Researcher: The target is 4a-hydroxytetrahydrobiopterin dehydratase from Pseudoteredinibacter isoporae.

Target sequence: MSDRQMPAHDAFLFPAETLPLPVLKPYQSDEQAIAPDLVESQLLERGLSATGWQLLATAGEPLEIVRSYAFDRYLAGVSFVHCVAAAAEAVDHHPEIKLAYRRVELRWSTHFVKGIHRNDLDMAKYSDELFNALSHRSTS

Starting minibinder sequence: NDDDERVRLRVRPRRNDGDDDDDGDGDEEVFEVTIPLRLLYLFLAYLGLLALPPNTTVEPTILPPQ

Structure prediction before any mutation:
């Protein structure tokens, strides 16, 4: 399993040399969501509030964390979406990704606990790091 | 070994021309497609070409697995 073949243009291959994926642990049978009243303090402690992550409560859905990213070109947003999707497949944890012209919105939550889990915070942080890395590549 | 990783998308064309009196969610051109991850960049790039200003945007949403 350690010898997995990845295409050279795949965002997972590209970021993995400079931006290691988070290690997500399997859920235990008694795994619990982060208490909703603690989510905002967790976002603050991890620097995620500073980059624009917010708690989202939508009727009929589990709680999510959400951030919108702005791009100067449509295809820059497309590259970011591709990289996030590849990372999600690699760690087997997936966000909802909305692409609206030059903006990308990511929503993370964990179905298993029906709410927000530490894995969501780890992937939000990784998403921010990926955004920053891709922004630097576009200027060089 | 995992070269047929796939992503599921919901595609919703959105009009920008100020026709806002349509509040019916089910009548919009919303559909779901599943494509290989390796084609995701090209598919999204193509949708951007189809959604040329000023009249139309296409707002795909990549969905988590069920």
């Amino acid at each position: 399993m350690s010898d997995r073949q990845m295409p050279a243009h795949d965002a997972f291959l590209f970021p993995a040399e400079t931006l290691p994926l988070p290690v997500l642990k399997p859920y235990q049978s008694d795994e619990q969501a982060i208490a909703p009243d603690l989510v905002e303090s967790q976002l603050l402690e991890r620097g995620l509030s500073a980059t624009g992550w917010q708690l989202l409560a939508t009727a009929g859905e589990p709680l999510e964390i959400v951030r919108s990213y702005a791009f100067d070109r449509y295809l820059a947003g497309v590259s970011f979406v591709h990289c996030v999707a590849a990372a999600a497949e690699a760690v087997d944890h997936h966000p909802e990704i909305k692409l609206a012209y030059r903006r990308v919105e990511l929503r993370w939550s964990t179905h298993f606990v029906k709410g927000i889990h530490r894995n969501d915070l780890d992937m939000a942080k990784y998403s921010d790091e990926l955004f920053n890395a891709l922004s630097h590549r576009s200027t060089s | 070994n995992d070269d047929d990783e796939r992503v599921r998308l919901r595609v919703r064309p959105r009009r920008n021309d100020g026709d806002d009196d349509d509040d019916g969610d089910g009548d919009e051109e919303v559909f779901e497609v599943t494509i290989p991850l390796r084609l995701l960049y090209l598919f999204l790039a193509y949708l951007g070409l189809l959604a040329l200003p000023p009249n139309t945007t296409v707002e795909p949403t990549i969905l988590p697995p069920q």

Modeller: All structures and binding effects here are computed, and none has been tested by experiment.

Researcher: What does Pro64→Trp in the binder do in the first round?

Modeller: Predicted binding is reduced. Pro64 sits in a loop against the target's Pro95 and Glu96, and with tryptophan the binder has no reliable placement. A compact ring that restrains the backbone may suit this spot better than a bulky aromatic one.

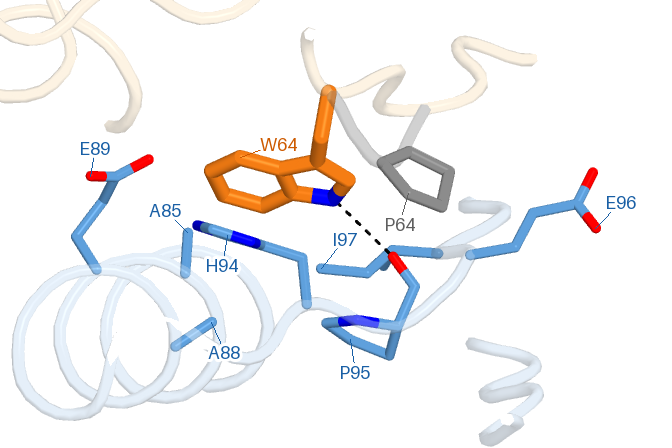
Pro64→Trp, with the old side chain gray, the new one orange and target residues blue, including His94, Pro95 and Glu96. Only one of the repeated predictions is pictured each time, with dashes for its possible hydrogen bonds; the text counts only contacts that most of the models share.

Researcher: What about Glu5→Asp, in the binder's first strand?

Modeller: Computed binding goes up, and this becomes the current lead. Both residues touch the target's Glu89 and put a negative charge near its own. The shorter aspartate might ease the repulsion, but the contacts show no clear difference.

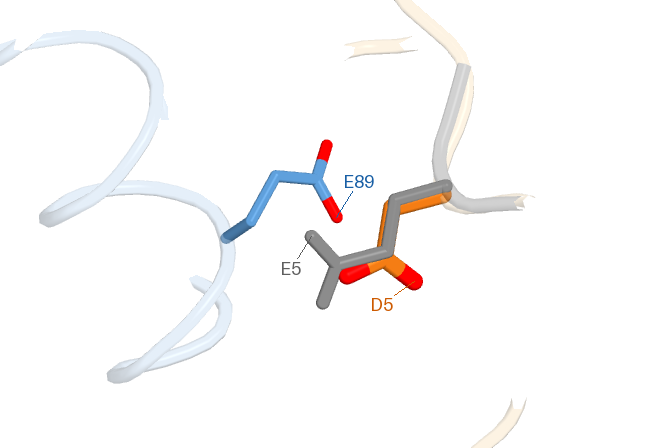
Glu5→Asp beside the target's Glu89.

Researcher: And Leu44→Phe, in the binder's helix?

Modeller: Predicted affinity falls sharply. Leu44 nestles against the target's Val78, Val81 and Leu99 and makes a backbone hydrogen bond to its Tyr74. Phenylalanine is also hydrophobic, yet gives no dependable complex, perhaps because its flat ring fits this patch poorly.

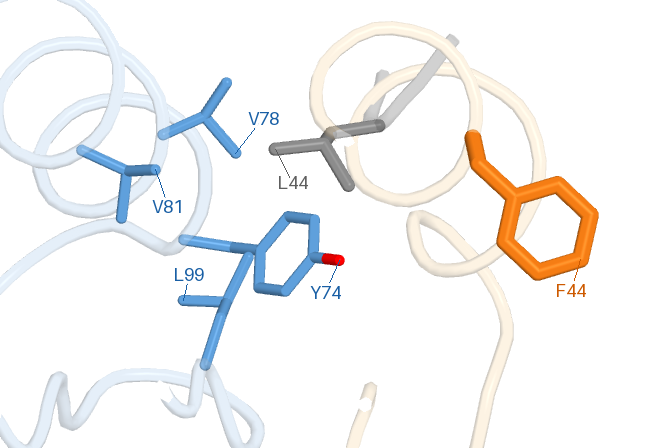
Leu44→Phe among the target's Tyr74, Val78, Val81 and Leu99.

Researcher: How does Pro60→Asp fare, in the binder's third strand?

Modeller: It is predicted to destabilize the complex greatly. Pro60 rests on the target's Leu99, and their backbones share a hydrogen bond. With aspartate the binding arrangement is uncertain. Placing a charge against leucine probably costs favorable interactions with water and offers little in return.

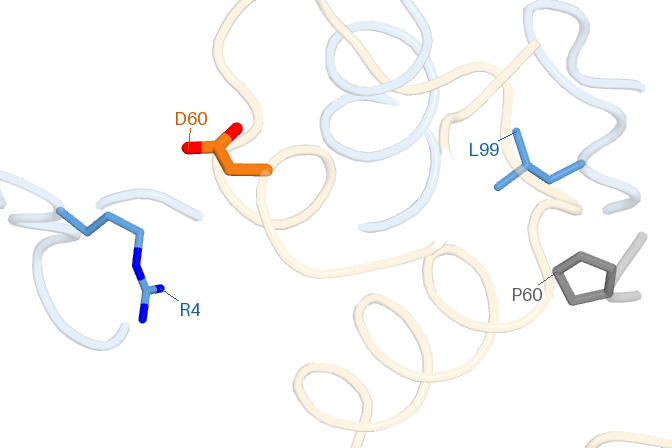
Pro60→Asp overlaid on the earlier pose, near the target's Arg4 and Leu99.

Researcher: What happens with Leu50→Gln, in a binder loop?

Modeller: The predicted effect is positive, so Gln50 joins Asp5 in the current lead. Neither leucine nor glutamine keeps a steady contact with the target, so the interface doesn't explain the gain. A polar side chain may simply suit this loop better.

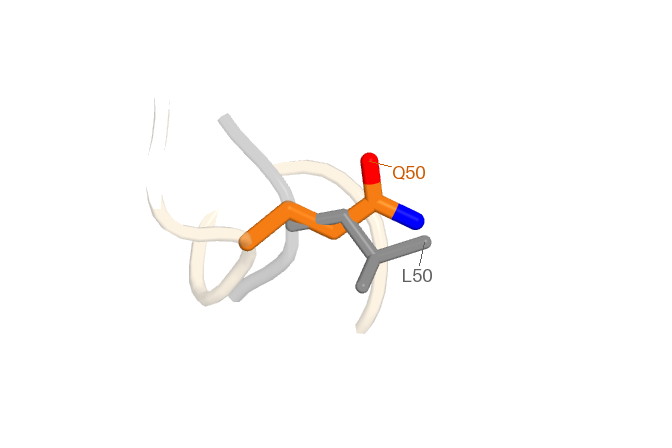
Leu50→Gln, with no target residue close enough to draw.

Researcher: And Leu37→Tyr, in the binder's helix?

Modeller: Computed binding goes down steeply. Leu37 lies against Ala85, Ala86 and Glu89 on a target helix, and the tyrosine variant cannot be placed with confidence. Small alanines let a neighboring helix approach closely, which may leave too little room for tyrosine's ring.

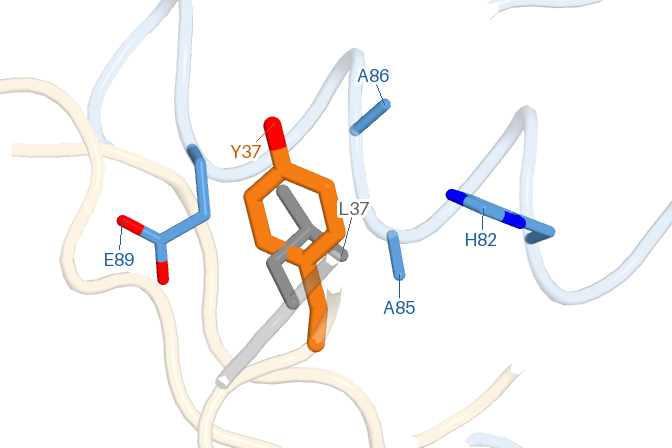
Leu37→Tyr overlaid on the earlier pose, by the target's His82, Ala85, Ala86 and Glu89.

Researcher: What does Ile62→Phe do in the binder's third strand?

Modeller: Predicted binding is greatly reduced. Ile62 pairs with the target's Ile97 through a hydrogen bond between backbones and also presses against it. Phenylalanine leaves the binding mode unresolved. Isoleucine branches close to the backbone and favors strands, and that shape likely matters here.

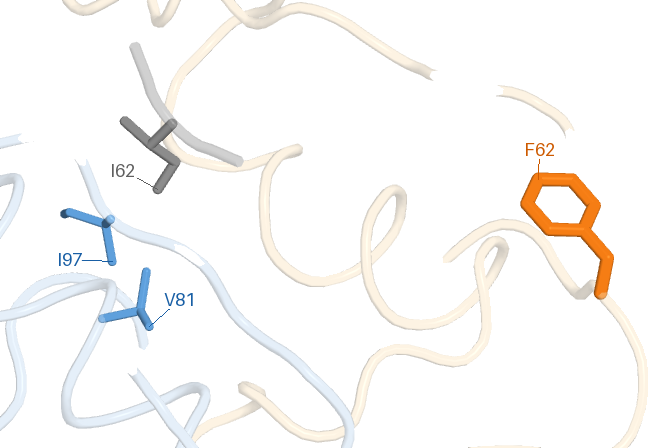
Ile62→Phe overlaid on the earlier pose, with the target's Val81 and Ile97.

Researcher: How about Leu40→Phe, in the binder's helix?

Modeller: The predicted effect is strongly negative. Leu40 only grazes the target's Val81, His82 and Ala85, yet no convincing complex emerges with phenylalanine. Light contact need not mean there is space for a larger side chain.

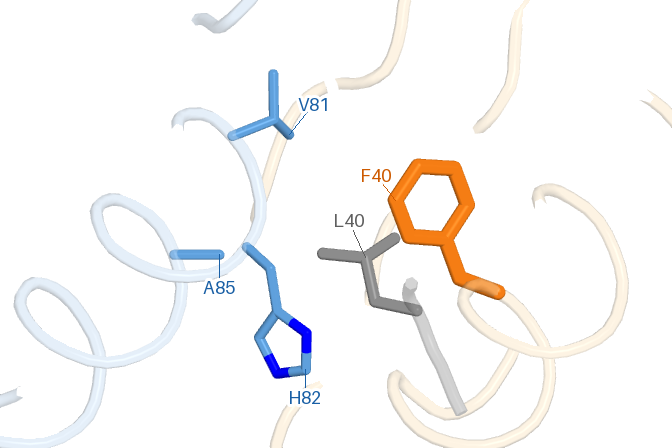
Leu40→Phe overlaid on the earlier pose, facing the target's Val81, His82 and Ala85.

Researcher: And its neighbor, with Tyr41→Gln?

Modeller: Predicted affinity falls a long way. In the current lead, Tyr41 spans the target's Phe12, Val78, Ser79 and His82. With glutamine the binder's position becomes doubtful, plausibly because a flexible polar side chain cannot replace that broad aromatic surface.

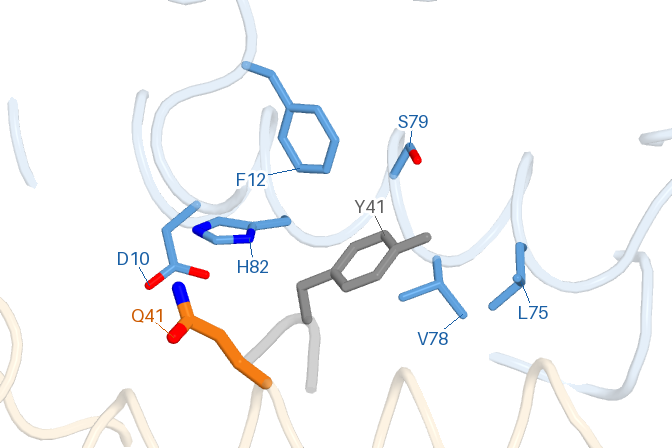
Tyr41→Gln overlaid on the earlier pose, near target residues including Phe12, Val78, Ser79 and His82.

Researcher: Back at binder position 40, what does Leu40→Met give?

Modeller: Computed binding goes down sharply. Leucine's light touch on the target helix gives way to an uncertain arrangement. Since flexible methionine and rigid phenylalanine both fare badly, leucine's branched shape may be what counts, possibly for the binder's own packing. Its sparse target contacts don't settle that.

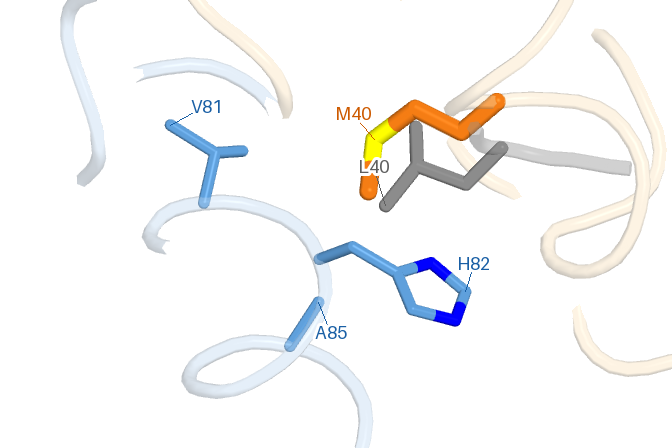
Leu40→Met beside the target's Val81, His82 and Ala85.

Researcher: What about Pro64→Thr, near the binder's C terminus?

Modeller: This mutation is predicted to destabilize the complex severely. Proline's fit against the target's Pro95 and Glu96 has no trustworthy counterpart with threonine. Both a large and a small replacement lose ground, which suggests that proline's backbone restraint matters more than size alone.

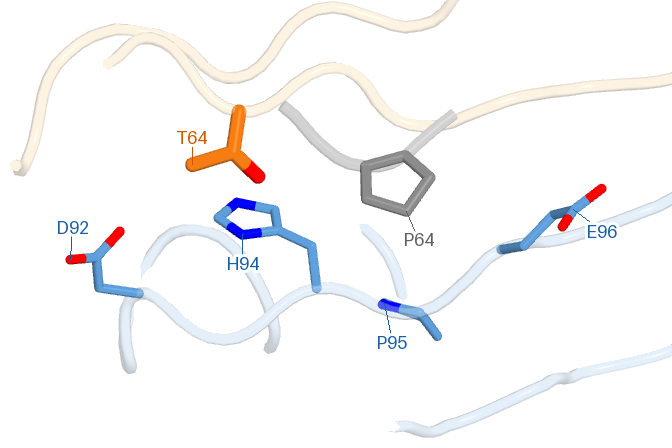
Pro64→Thr overlaid on the earlier pose, with the target's Asp92, His94, Pro95 and Glu96.

Researcher: How does the binder respond to Leu44→Ala?

Modeller: Predicted binding is much reduced, with no well-defined bound position. Alanine suits helices but is probably too short to reach across the target's Val78, Val81 and Leu99. Together with the phenylalanine result, this points to a patch that fits something of leucine's size and shape.

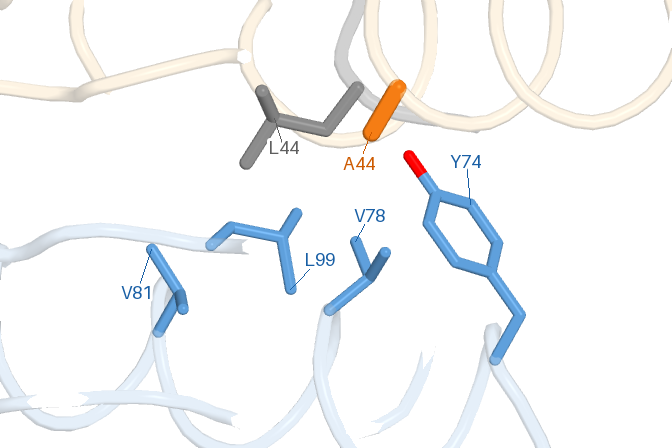
Leu44→Ala overlaid on the earlier pose, among the target's Tyr74, Val78, Val81 and Leu99.

Researcher: And Arg6→Leu, in the binder's first strand?

Modeller: Predicted affinity falls steeply. Arg6 just brushes the target's Glu89, whereas leucine holds no lasting contact and the binder shifts. Arginine's positive charge may help offset the nearby acidic residues, though so slight a contact doesn't by itself explain the loss.

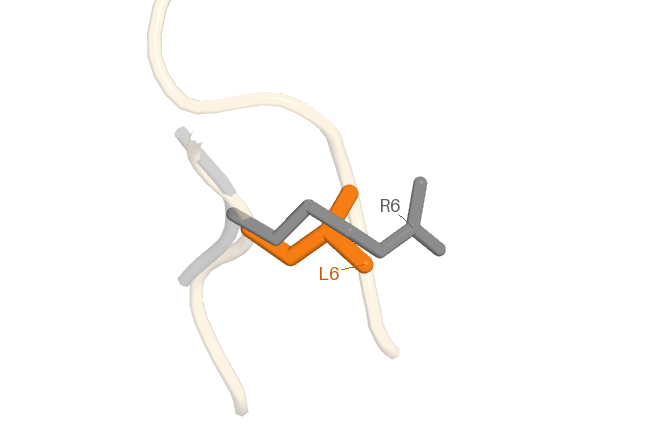
Arg6→Leu, with no target residue within drawing range.

Researcher: What comes of Ile62→Pro, in the binder's third strand?

Modeller: The predicted effect is sharply negative, and the binder no longer has a clear place on the target. Proline lacks the backbone amide hydrogen and tends to disrupt strands, so it probably spoils the pairing that Ile62 makes with the target's Ile97, along with their side-chain contact.

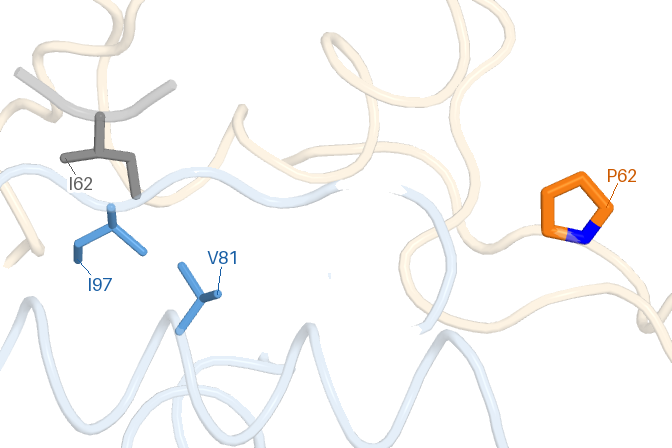
Ile62→Pro overlaid on the earlier pose, near the target's Val81 and Ile97.

Researcher: Back in the binder's first strand, what does Asp5→Leu do?

Modeller: Predicted binding is improved, and the current lead now carries Leu5 and Gln50. Leucine still touches the target's Glu89 but brings no negative charge, so relief of repulsion is a likely reason. The gain comes even though the binder's Asp3 now lies near that glutamate and the binder's Tyr41 loses contact with the target's Phe12.

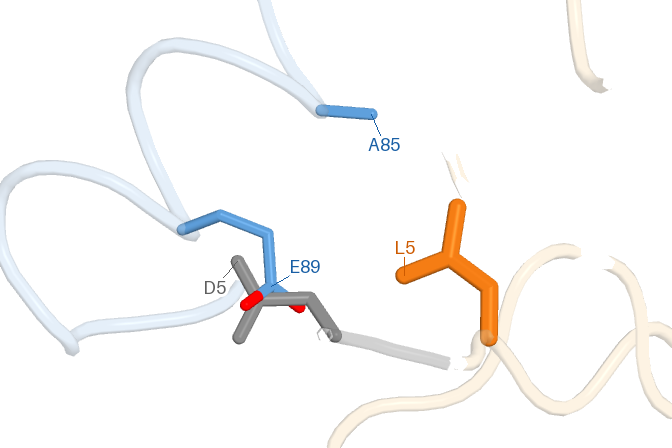
Asp5→Leu, with the earlier binder overlaid on the new pose, beside the target's Ala85 and Glu89.

Researcher: How about Leu39→His, in the binder's helix?

Modeller: Predicted binding is essentially unchanged, and the current lead keeps Leu39. Neither residue stays in contact with the target, which may be why this position accepts such different chemistry.

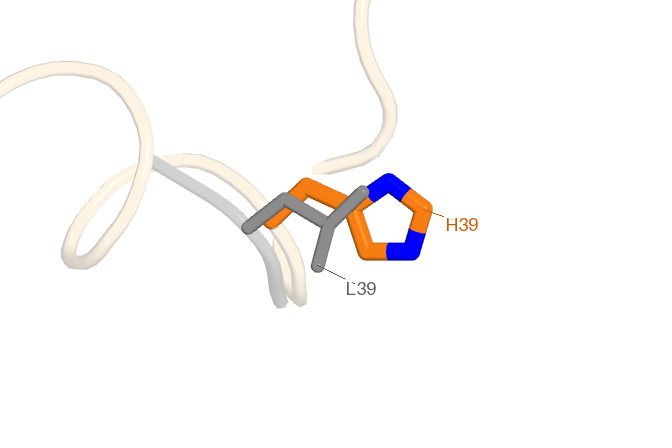
Leu39→His, with no target residue near enough to show.

Researcher: And Pro60→Ile, in the binder's third strand?

Modeller: Computed binding stays about level, so Pro60 remains. Isoleucine preserves both the backbone hydrogen bond and the side-chain contact with the target's Leu99. Elsewhere, the binder's Tyr41 regains target Phe12 and the binder's Glu59 moves from target Ala100 to Lys98, while binder Leu5 and Thr61 lose touch with target Glu89 and Lys98, respectively. Set beside the aspartate result, this suggests that position 60 needs a nonpolar residue more than proline itself.

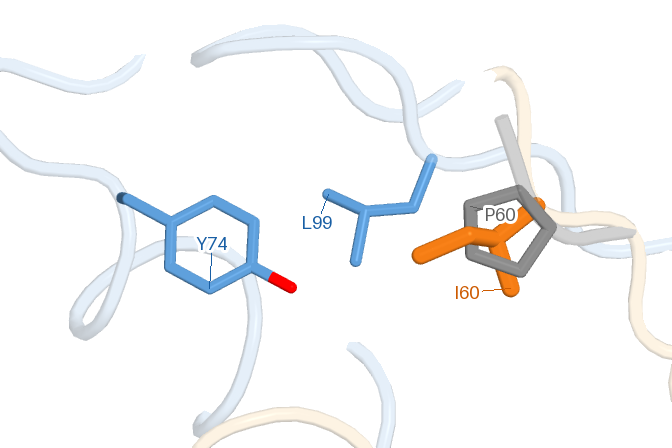
Pro60→Ile beside the target's Tyr74 and Leu99.

Researcher: Which design is best overall?

Modeller: The one carrying Glu5→Leu, reached by way of aspartate, and Leu50→Gln. Its predicted binding is far better than the starting design's, and its interface is modelled with confidence.

Final sequence: NDDDLRVRLRVRPRRNDGDDDDDGDGDEEVFEVTIPLRLLYLFLAYLGLQALPPNTTVEPTILPPQ

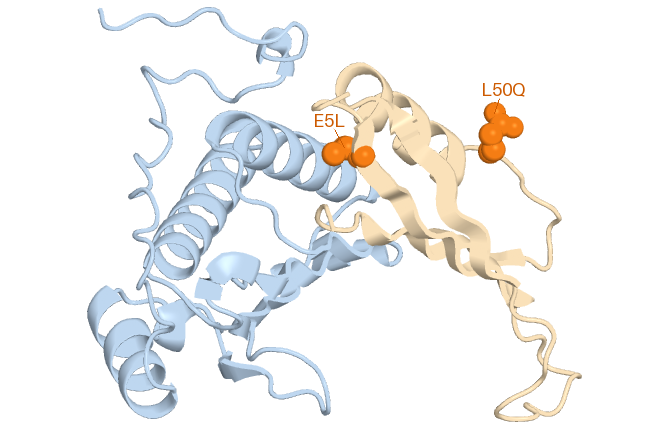
The whole final complex, with the target pale blue, the binder pale orange and the side chains from Glu5→Leu and Leu50→Gln as orange spheres.

Researcher: What does this target want from a binder?

Modeller: The predictions favor a closely fitted helix beside a paired strand. On the binder's helix, that means Leu37 against the target's Ala85 and Ala86, aromatic Tyr41 across its Val78, Ser79 and His82, and Leu44 on its Val78, Val81 and Leu99. Leucine is also preferred at binder position 40, despite its light contact. On the binder's strand, proline or isoleucine at 60 and isoleucine at 62 supply nonpolar contact and backbone hydrogen bonds to the target's Leu99 and Ile97, and Pro64 follows against its Pro95 and Glu96.

Near the target's Glu89, the predictions favor leucine over an acidic residue at binder position 5, with arginine kept at 6. Away from the interface, they prefer glutamine to leucine at 50. The binder changes they argue against are aromatic rings at 37, 40, 44, 62 and 64, methionine at 40, glutamine at 41, alanine at 44, a negative charge at 60, proline at 62 and giving up proline at 64.